# Fitting a minibinder to a DUF7793 domain-containing protein

A protein surface that mixes oily side chains with positive charges poses a chemical problem: a partner must cover the first without stranding the second away from water. The target here, a DUF7793 domain-containing protein from Cytophagales, presented such a surface to an 89-residue minibinder. All structures and binding outcomes below were computed, not measured.

Target sequence: MIRKQRETDKVKFRLGADKVLYIECAPNTIMTLQDGKESTKIGHELTEGKPHPLLCDLTNVVKMTQECRQHFAGPEHAEIFNKCALIITSPISRIIGNFFLGANKPLKPTKLFTSREAGLKWLKEK

Starting binder sequence: LYELLDELFDKAQDSGSPEKLKAVTIVQALARKLKKASGLEDEDYGYLDEEYYDEVMSEHSEEEIVKTLQDNFTEEELAKIVEGLKKLQ

Computed backbone of the complex, before any changes:
């Protein structure tokens, strides 16, 4: 059975049987533009170019550069998803996630959650 | 305003200063509050965390907010911030 997983030194990706693309980072991750572009490329590969719900756990992210934030809000990244749940359970991730949405305008529905369960529930609504 | 905040957020992240990050989040919360009060519509797909912004604003008196901004931004930065906030009214 071929598992739909990928891992970089910073980011782990898993395409679940529920068709949700799960994304989470290694502890103390700093996300740069290059990291954002690589993540989008891997997302394209795992979804075979078909937009999927994303569950993106920011808990372990401690910094996200301006260029990375703009990339994730931009059209190239928007090709891989139809809805995005951002999980912000750590104090730093809450700051980063809220700043991201307040300062950038995502092209697809994107919402912040303090738990994976709440985010997953929202992703599965019509 | 949001482009200025993006730059200030990067600087705050690079500084390692929790207080500077706090100052930027306060400006963002003020901008959010003014935008809501003016009836300006948000045209993006982002679902903002209203509880977070309420917490940020309720944790500080007006005097504490002013001091925090004065301590963490230059006069030039403050002038640009004030100008940007006024445009949301």
């Amino acid at each position: 059975m071929i598992r739909k997983q990928r891992e970089t030194d910073k980011v782990k990706f898993r395409l679940g049987a529920d068709k949700v693309l799960y994304i989470e980072c290694a502890p103390n991750t700093i996300m740069t533009l290059q990291d954002g572009k690589e993540s989008t490329k891997i997302g394209h590969e795992l979804t075979e170019g078909k937009p999927h719900p994303l569950l993106c756990d920011l808990t372990n992210v401690v910094k996200m550069t301006q260029e990375c934030r703009q990339h994730f809000a931009g059209p190239e990244h928007a090709e891989i998803f139809n809805k995005c749940a951002l999980i912000i359970t750590s104090p730093i991730s809450r700051i980063i996630g809220n700043f991201f949405l307040g300062a950038n305008k995502p092209l697809k529905p994107t919402k912040l959650f303090t738990s994976r369960e709440a985010g997953l529930k929202w992703l599965k609504e019509k | 305003l949001y482009e200025l905040l993006d730059e200030l957020f990067d600087k705050a992240q690079d500084s390692g200063s929790p207080e500077k990050l706090k100052a930027v989040t306060i400006v963002q919360a003020l901008a959010r509050k003014l935008k809501k009060a003016s009836g300006l519509e948000d045209e993006d797909y982002g679902y903002l965390d209203e509880e977070y912004y309420d917490e940020v604003m309720s944790e500080h008196s007006e005097e504490e907010i002013v001091k925090t901004l004065q301590d963490n931004f230059t006069e030039e930065e403050l002038a640009k911030i004030v100008e940007g906030l006024k445009k949301l009214q």

Each round introduced mutations into the template, meaning the best binder so far, and compared the resulting variant with it.

## Round 1: Phe9 to Trp

The binder bearing tryptophan in place of Phe9 was predicted to underperform the template by far. From the binder's first helix, Phe9 had nestled among target Arg69, Ile95, Ile96 and Phe99. The variant could not be placed reliably, perhaps because the larger indole ring did not fit, and it was discarded.

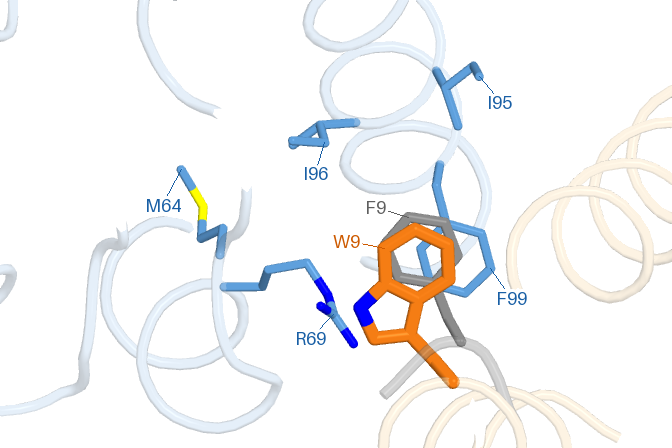
Tryptophan (orange) in place of binder Phe9 (gray), overlaid on the template's pose, with target residues including Arg69, Ile95 and Phe99 in blue. Throughout, dashed lines are the polar contacts of just the one model drawn; the text goes by what most predictions agree on, which may be fewer bonds.

## Round 2: Asp10 to Glu, Tyr52 to Glu

Glutamate in place of both Asp10 and Tyr52 pushed predicted binding sharply downward. Asp10, in the first helix, had formed a salt bridge with target Arg69, while Tyr52, in the third, lay against target Arg94 and Asn98. No dependable pose emerged, and either the longer acid or the lost ring could have been responsible.

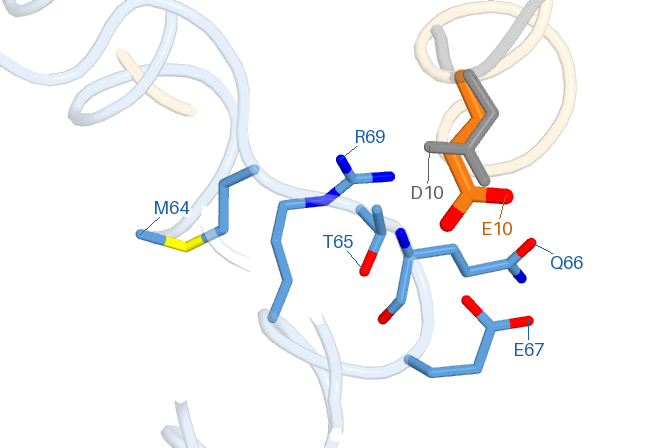
Glutamate in place of Asp10, overlaid on the template's pose near target Gln66, Glu67 and Arg69.

## Round 3: Tyr52 to Phe, Glu59 to Asp

Computed scoring of phenylalanine in place of Tyr52, with aspartate in place of Glu59, put the variant about level with the template, which was retained. Phe52 still rested on target Arg94 and Asn98 and also reached Ile95, suggesting that the tyrosine hydroxyl was dispensable. Position 59, in the same binder helix, made no lasting contact in either form.

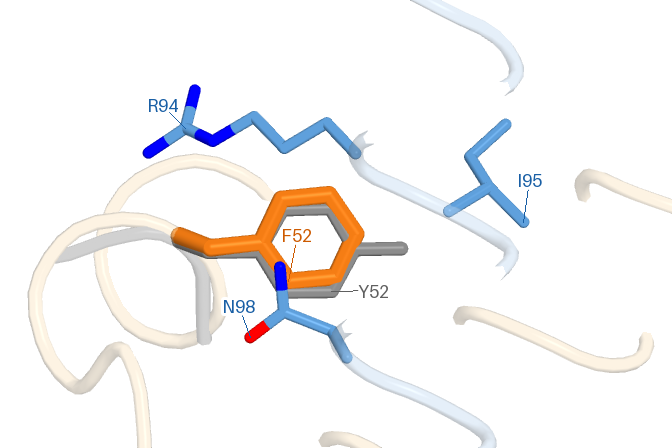
Phenylalanine in place of Tyr52, beside target Arg94, Ile95 and Asn98.

## Round 4: Tyr45 to Ile, Tyr47 to Asn

The binder bearing isoleucine in place of Tyr45 and asparagine in place of Tyr47 was predicted to perform like the template, and was not adopted. The two loop tyrosines had covered target Pro106 through Lys111, plus Trp122, and both had made backbone hydrogen bonds with the target strand at Thr110. Nearly all of this vanished. New contacts from binder Asp6 to target Gln66 and binder Asp49 to target Leu112 may have compensated, but hardly explained the tie.

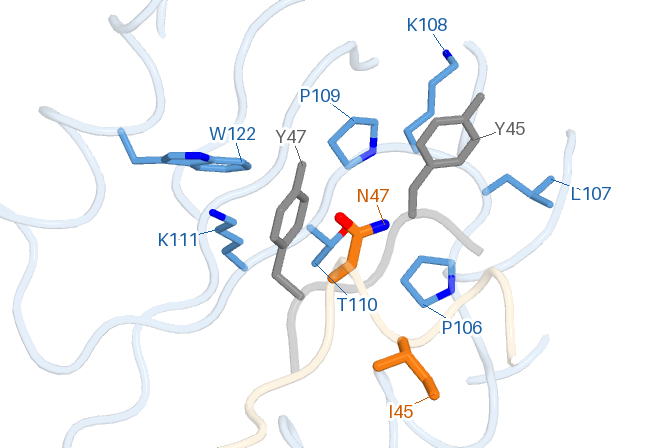
Isoleucine and asparagine in place of Tyr45 and Tyr47, near target Pro106 through Lys111 and Trp122.

## Round 5: Tyr53 to Lys

Lysine in place of Tyr53 moved predicted binding downward. This third-helix tyrosine had hydrogen-bonded to the backbone of target Asn98, whereas the variant's placement was uncertain. A flexible cation was plausibly a poor substitute for a hydroxyl held on a rigid ring, and the template stood.

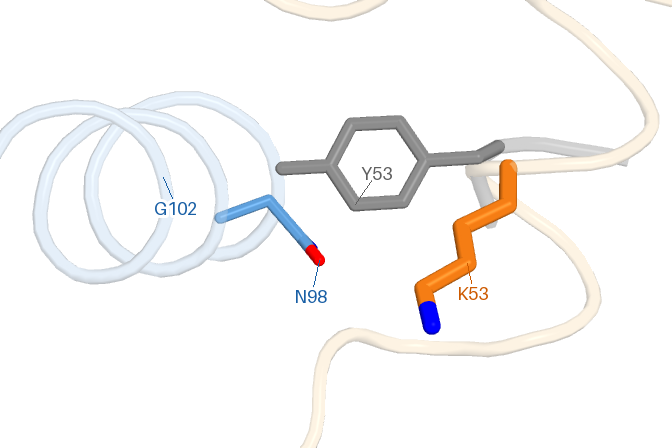
Lysine in place of Tyr53, with target Asn98 and Gly102.

## Round 6: Asp6 to Leu, Phe9 to His

Modelling ranked leucine in place of Asp6, with histidine in place of Phe9, far below the template. In the first helix, Asp6 had paired with the charge of target Arg69, and Phe9 had covered the neighbouring hydrophobic patch. No credible pose remained. Leucine cannot form a salt bridge and histidine is more polar than phenylalanine, so either mutation might have done the damage.

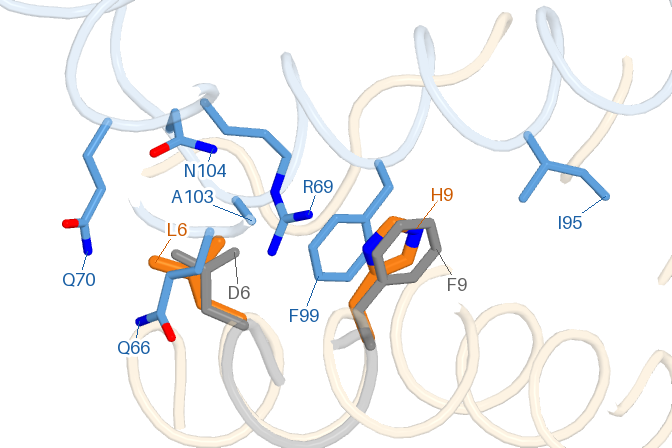
Leucine and histidine in place of Asp6 and Phe9, overlaid on the template's pose near target Gln66, Arg69 and Phe99.

## Round 7: Phe9 to Trp, Glu51 to Asp

The binder bearing tryptophan in place of Phe9 and aspartate in place of Glu51 fell far short of the template in prediction, with no trustworthy pose. Glu51, in the third helix, had only grazed target Arg94. Tryptophan alone had already been damaging, and shortening this acid offered no rescue.

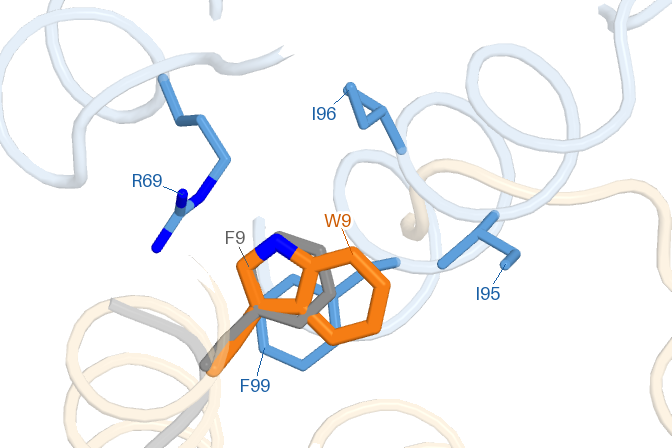
Tryptophan in place of Phe9, overlaid on the template's pose among target Arg69, Ile95, Ile96 and Phe99.

## Round 8: Asp49 to Asn

Asparagine in place of Asp49 drove predicted binding steeply downward. From the binder's loop, Asp49 had formed a salt bridge with target Arg94 and touched Asn98; the variant found no convincing position. Because asparagine keeps roughly the shape of aspartate, the missing charge was the likeliest cause.

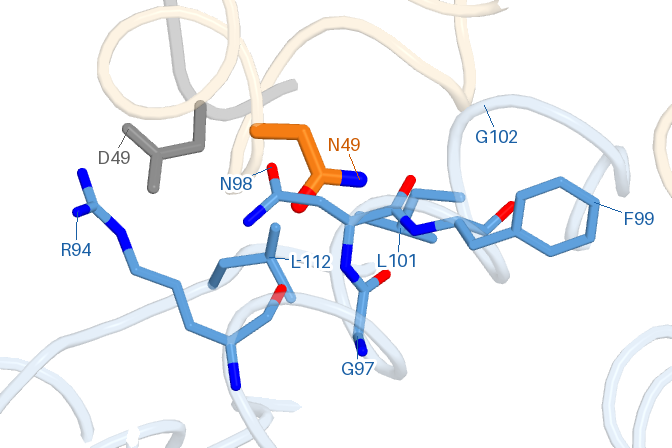
Asparagine in place of Asp49, overlaid on the template's pose near target Arg94, Asn98 and Leu112.

## Round 9: Asp49 to Ser, Glu55 to Arg

Computed scoring put serine in place of Asp49, with arginine in place of Glu55, far below the template, which was still the starting binder. Both the loop aspartate and the third-helix glutamate had formed salt bridges with target Arg94. The variant's pose was unresolved, but removing two acids and adding a positive charge probably left that arginine poorly matched.

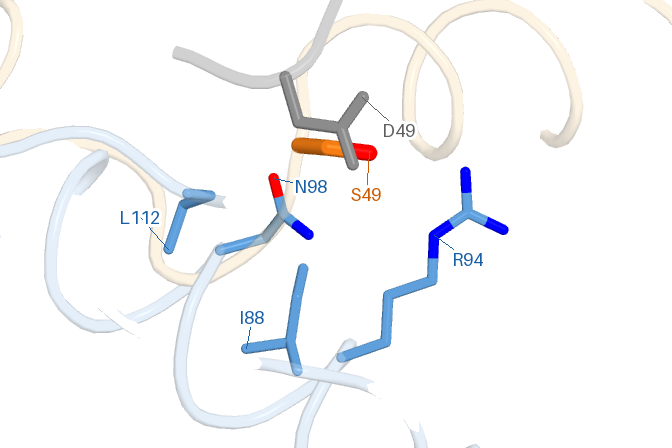
Serine in place of Asp49, overlaid on the template's pose near target Arg94 and Asn98.

## Round 10: Glu7 to Lys, Leu48 to Ile

The binder bearing lysine in place of Glu7 and isoleucine in place of Leu48 was predicted to outperform the template, and both mutations were carried forward. Position 7, in the first helix, still only brushed target Gln66, and loop position 48 still rested on target Leu101. Binder Asp10 gained contact with target Thr65, while binder Gln28 lost a hydrogen bond to the backbone of target Asn98. These small shifts neither explained the gain nor identified which mutation produced it.

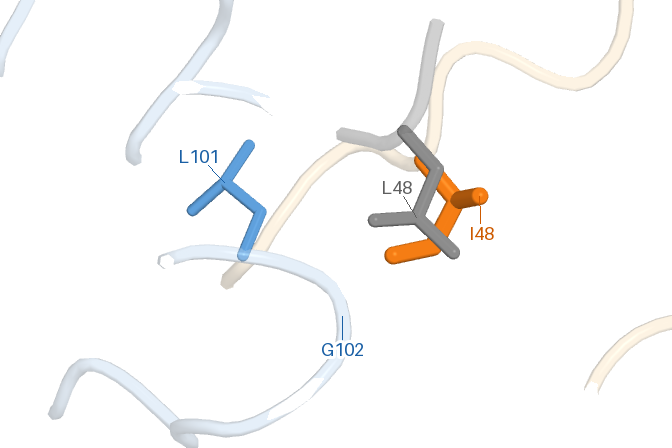
Isoleucine in place of Leu48, beside target Leu101 and Gly102.

## Round 11: Lys87 to Glu

Glutamate in place of Lys87 left predicted binding basically where it was. Neither residue, on the binder's fifth helix, made sustained contact with the target, which probably explained the indifference to a reversed charge. The template kept its lysine.

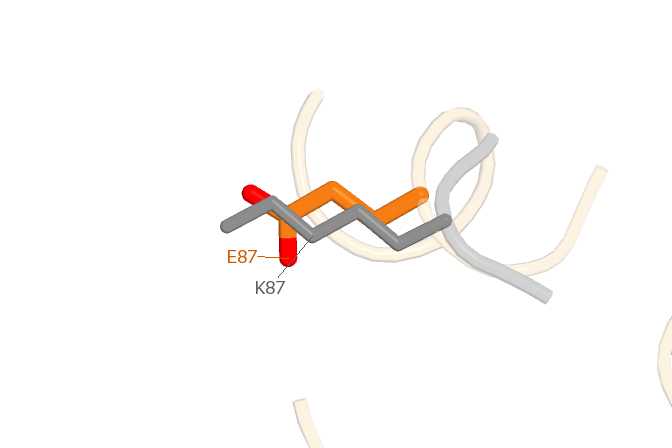
Glutamate in place of Lys87, with no target residue near enough to draw.

## Round 12: Gly46 to Leu

Modelling ranked leucine in place of Gly46 above the template, and the mutation was kept. The loop glycine had scarcely reached the target, whereas leucine settled against target Leu101, Lys105 and Pro106, presumably burying more nonpolar surface. Binder Asp6 also gained hydrogen bonds to target Gln66, Gln70 and Asn104. In exchange, binder Tyr45 and Tyr47 drew away from target Pro106 and Pro109, respectively, and binder Gln28 lost its hydrogen bond to the backbone of target Phe99.

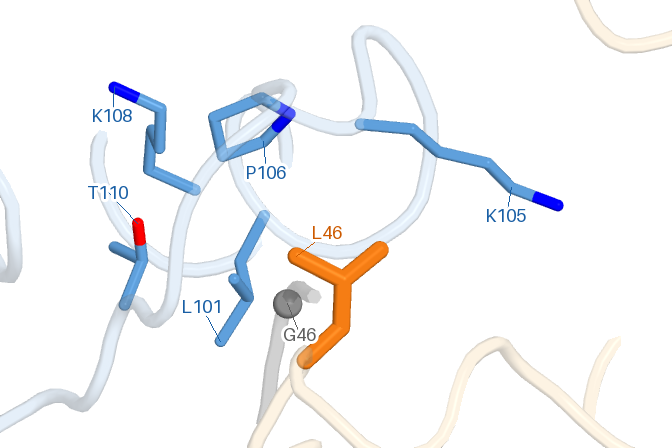
Leucine in place of Gly46, among target Leu101, Lys105 and Pro106.

## Round 13: Asp14 to Pro, Glu55 to Lys

The binder bearing proline in place of Asp14 and lysine in place of Glu55 was predicted to underperform the template severely. Their respective salt bridges to target Lys63 and Arg94 disappeared, as did that between binder Asp10 and target Arg69. Proline may also have distorted the first helix, although the two mutations' effects could not be separated.

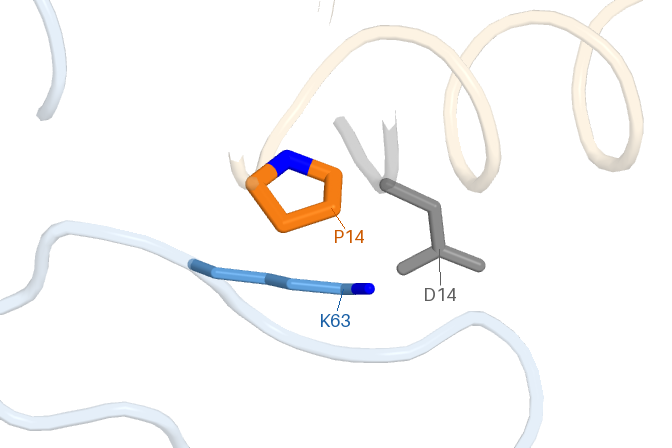
Proline in place of Asp14, beside target Lys63.

## Round 14: Asp6 to Thr, Phe9 to Leu

Threonine in place of Asp6, with leucine in place of Phe9, sent predicted binding far downward. Thr6 still touched target Gln66 but lacked the aspartate's hydrogen bonds and salt bridge. Leu9 kept target Phe99 but no longer reached Arg69, Ile95 or Ile96. Both the polar and the nonpolar losses could have contributed.

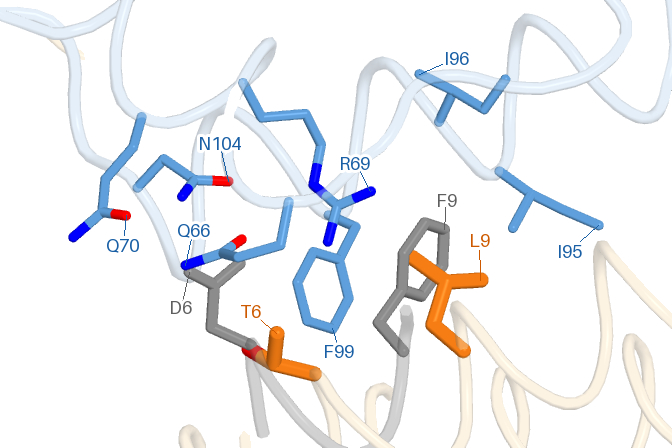
Threonine and leucine in place of Asp6 and Phe9, near target Gln66, Arg69, Ile95 and Phe99.

## Round 15: Asp10 to His

Computed scoring put histidine in place of Asp10 far below the template. The aspartate had both paired with target Arg69 and hydrogen-bonded to the backbone of target Gln66. The variant could not be positioned with any certainty; a bulkier, mostly neutral ring was probably unable to fill both roles.

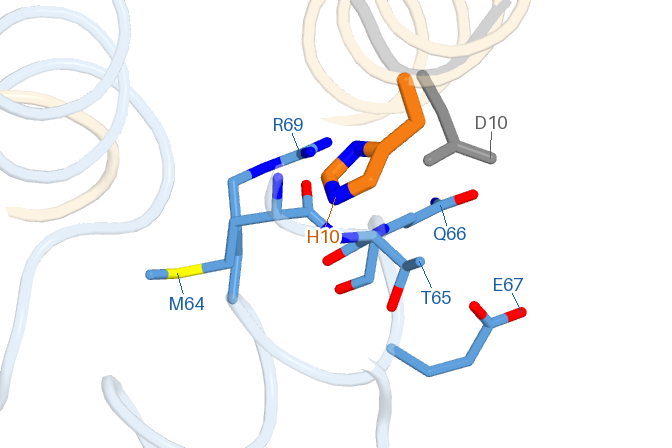
Histidine in place of Asp10, overlaid on the template's pose near target Gln66, Glu67 and Arg69.

## Round 16: Leu5 to Val

The binder bearing valine in place of Leu5 was predicted to underperform the template. Both side chains met target Phe99 from the first helix, so that contact did not account for the decline. Valine is shorter and less favorable in helices, and either property might have mattered.

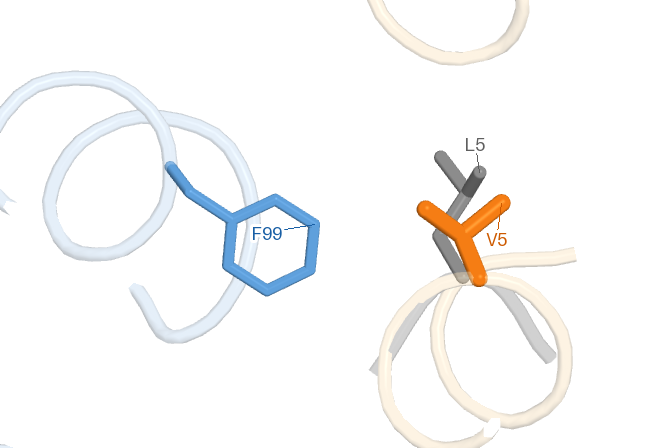
Valine in place of Leu5, beside target Phe99.

## Round 17: Tyr45 to Gln

Glutamine in place of Tyr45 pushed predicted binding strongly downward, leaving the template unchanged. The loop tyrosine had lain along target Leu107, Lys108 and Pro109, with a backbone hydrogen bond to Thr110; glutamine merely skimmed target Lys105. Losing this tyrosine had been tolerated in round 4, so its importance apparently depended on the replacement or on the surrounding loop, which now differed.

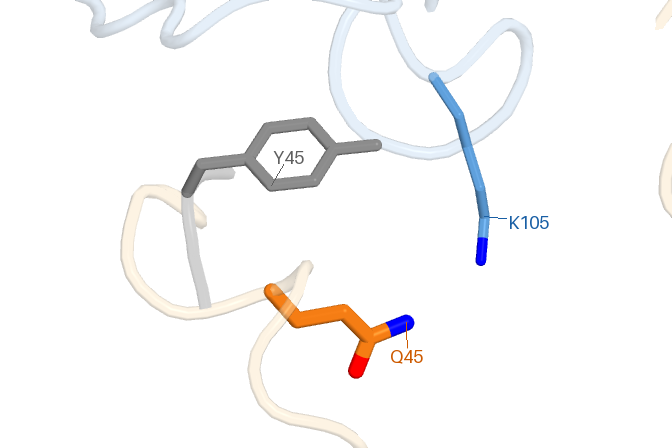
Glutamine in place of Tyr45 near target Lys105, with the template overlaid on the variant's pose.

## Round 18: Tyr45 to Trp

Modelling ranked tryptophan in place of Tyr45 above the template, and the mutation was adopted. Trp45 preserved the contacts with target Leu107, Lys108, Pro109 and Thr110, and added a hydrogen bond to the backbone of target Pro106. The indole plausibly helped by combining a broad packing surface with a suitably placed NH donor.

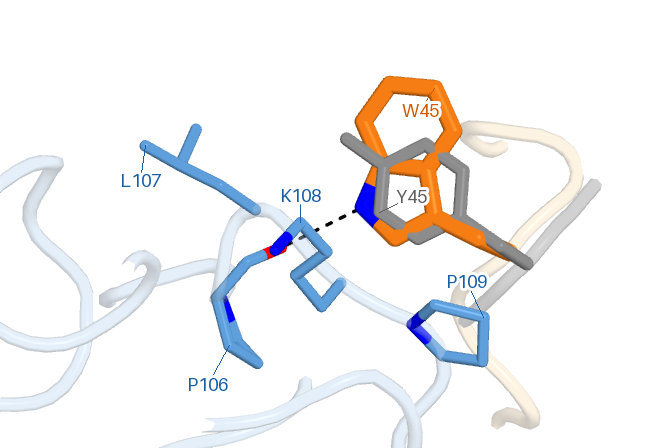
Tryptophan in place of Tyr45, along target Pro106, Leu107, Lys108 and Pro109.

## The resulting binder

The best design carried lysine in place of Glu7, tryptophan in place of Tyr45, leucine in place of Gly46 and isoleucine in place of Leu48. It was predicted to bind far better than the starting binder, with a confidently modelled interface.

Final binder sequence: LYELLDKLFDKAQDSGSPEKLKAVTIVQALARKLKKASGLEDEDWLYIDEEYYDEVMSEHSEEEIVKTLQDNFTEEELAKIVEGLKKLQ

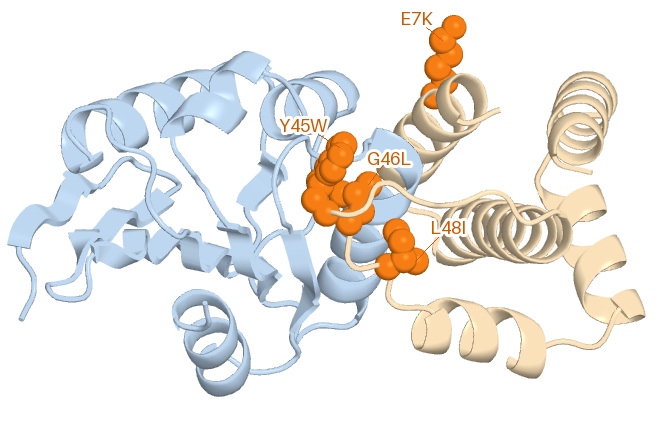
The whole final complex, with the target pale blue, the binder pale orange and side chains that differ from the start as orange spheres.

## What the target asked of a binder

On the binder's first helix, the predictions favored a hydrophobic center bordered by acids. Leu5 and Phe9 covered the patch around target Phe99, Asp6 and Asp10 engaged target Arg69, and Asp14 met target Lys63. Valine at 5, tryptophan at 9 and histidine at 10 were each unfavorable alone, whereas the evidence for Asp6 and Asp14 came from paired mutations.

Facing target Arg94 and Asn98, the predictions favored acids at binder positions 49 and 55, tyrosine or phenylalanine at 52, and tyrosine at 53. Glu55 was never changed alone, and Asp49, although sensitive early, was not among the final design's steady contacts.

The binder's loop offered the most room for predicted improvement: tryptophan at 45 and leucine at 46 against the target's Lys105 to Pro109 loop, with backbone pairing to target Thr110 and an aliphatic residue at 48 against target Leu101. Overall, the predictions favored adding nonpolar surface there, while avoiding glutamine at 45, any tested replacement of Phe9, and the removal or reversal of the negative charges facing the target's arginines.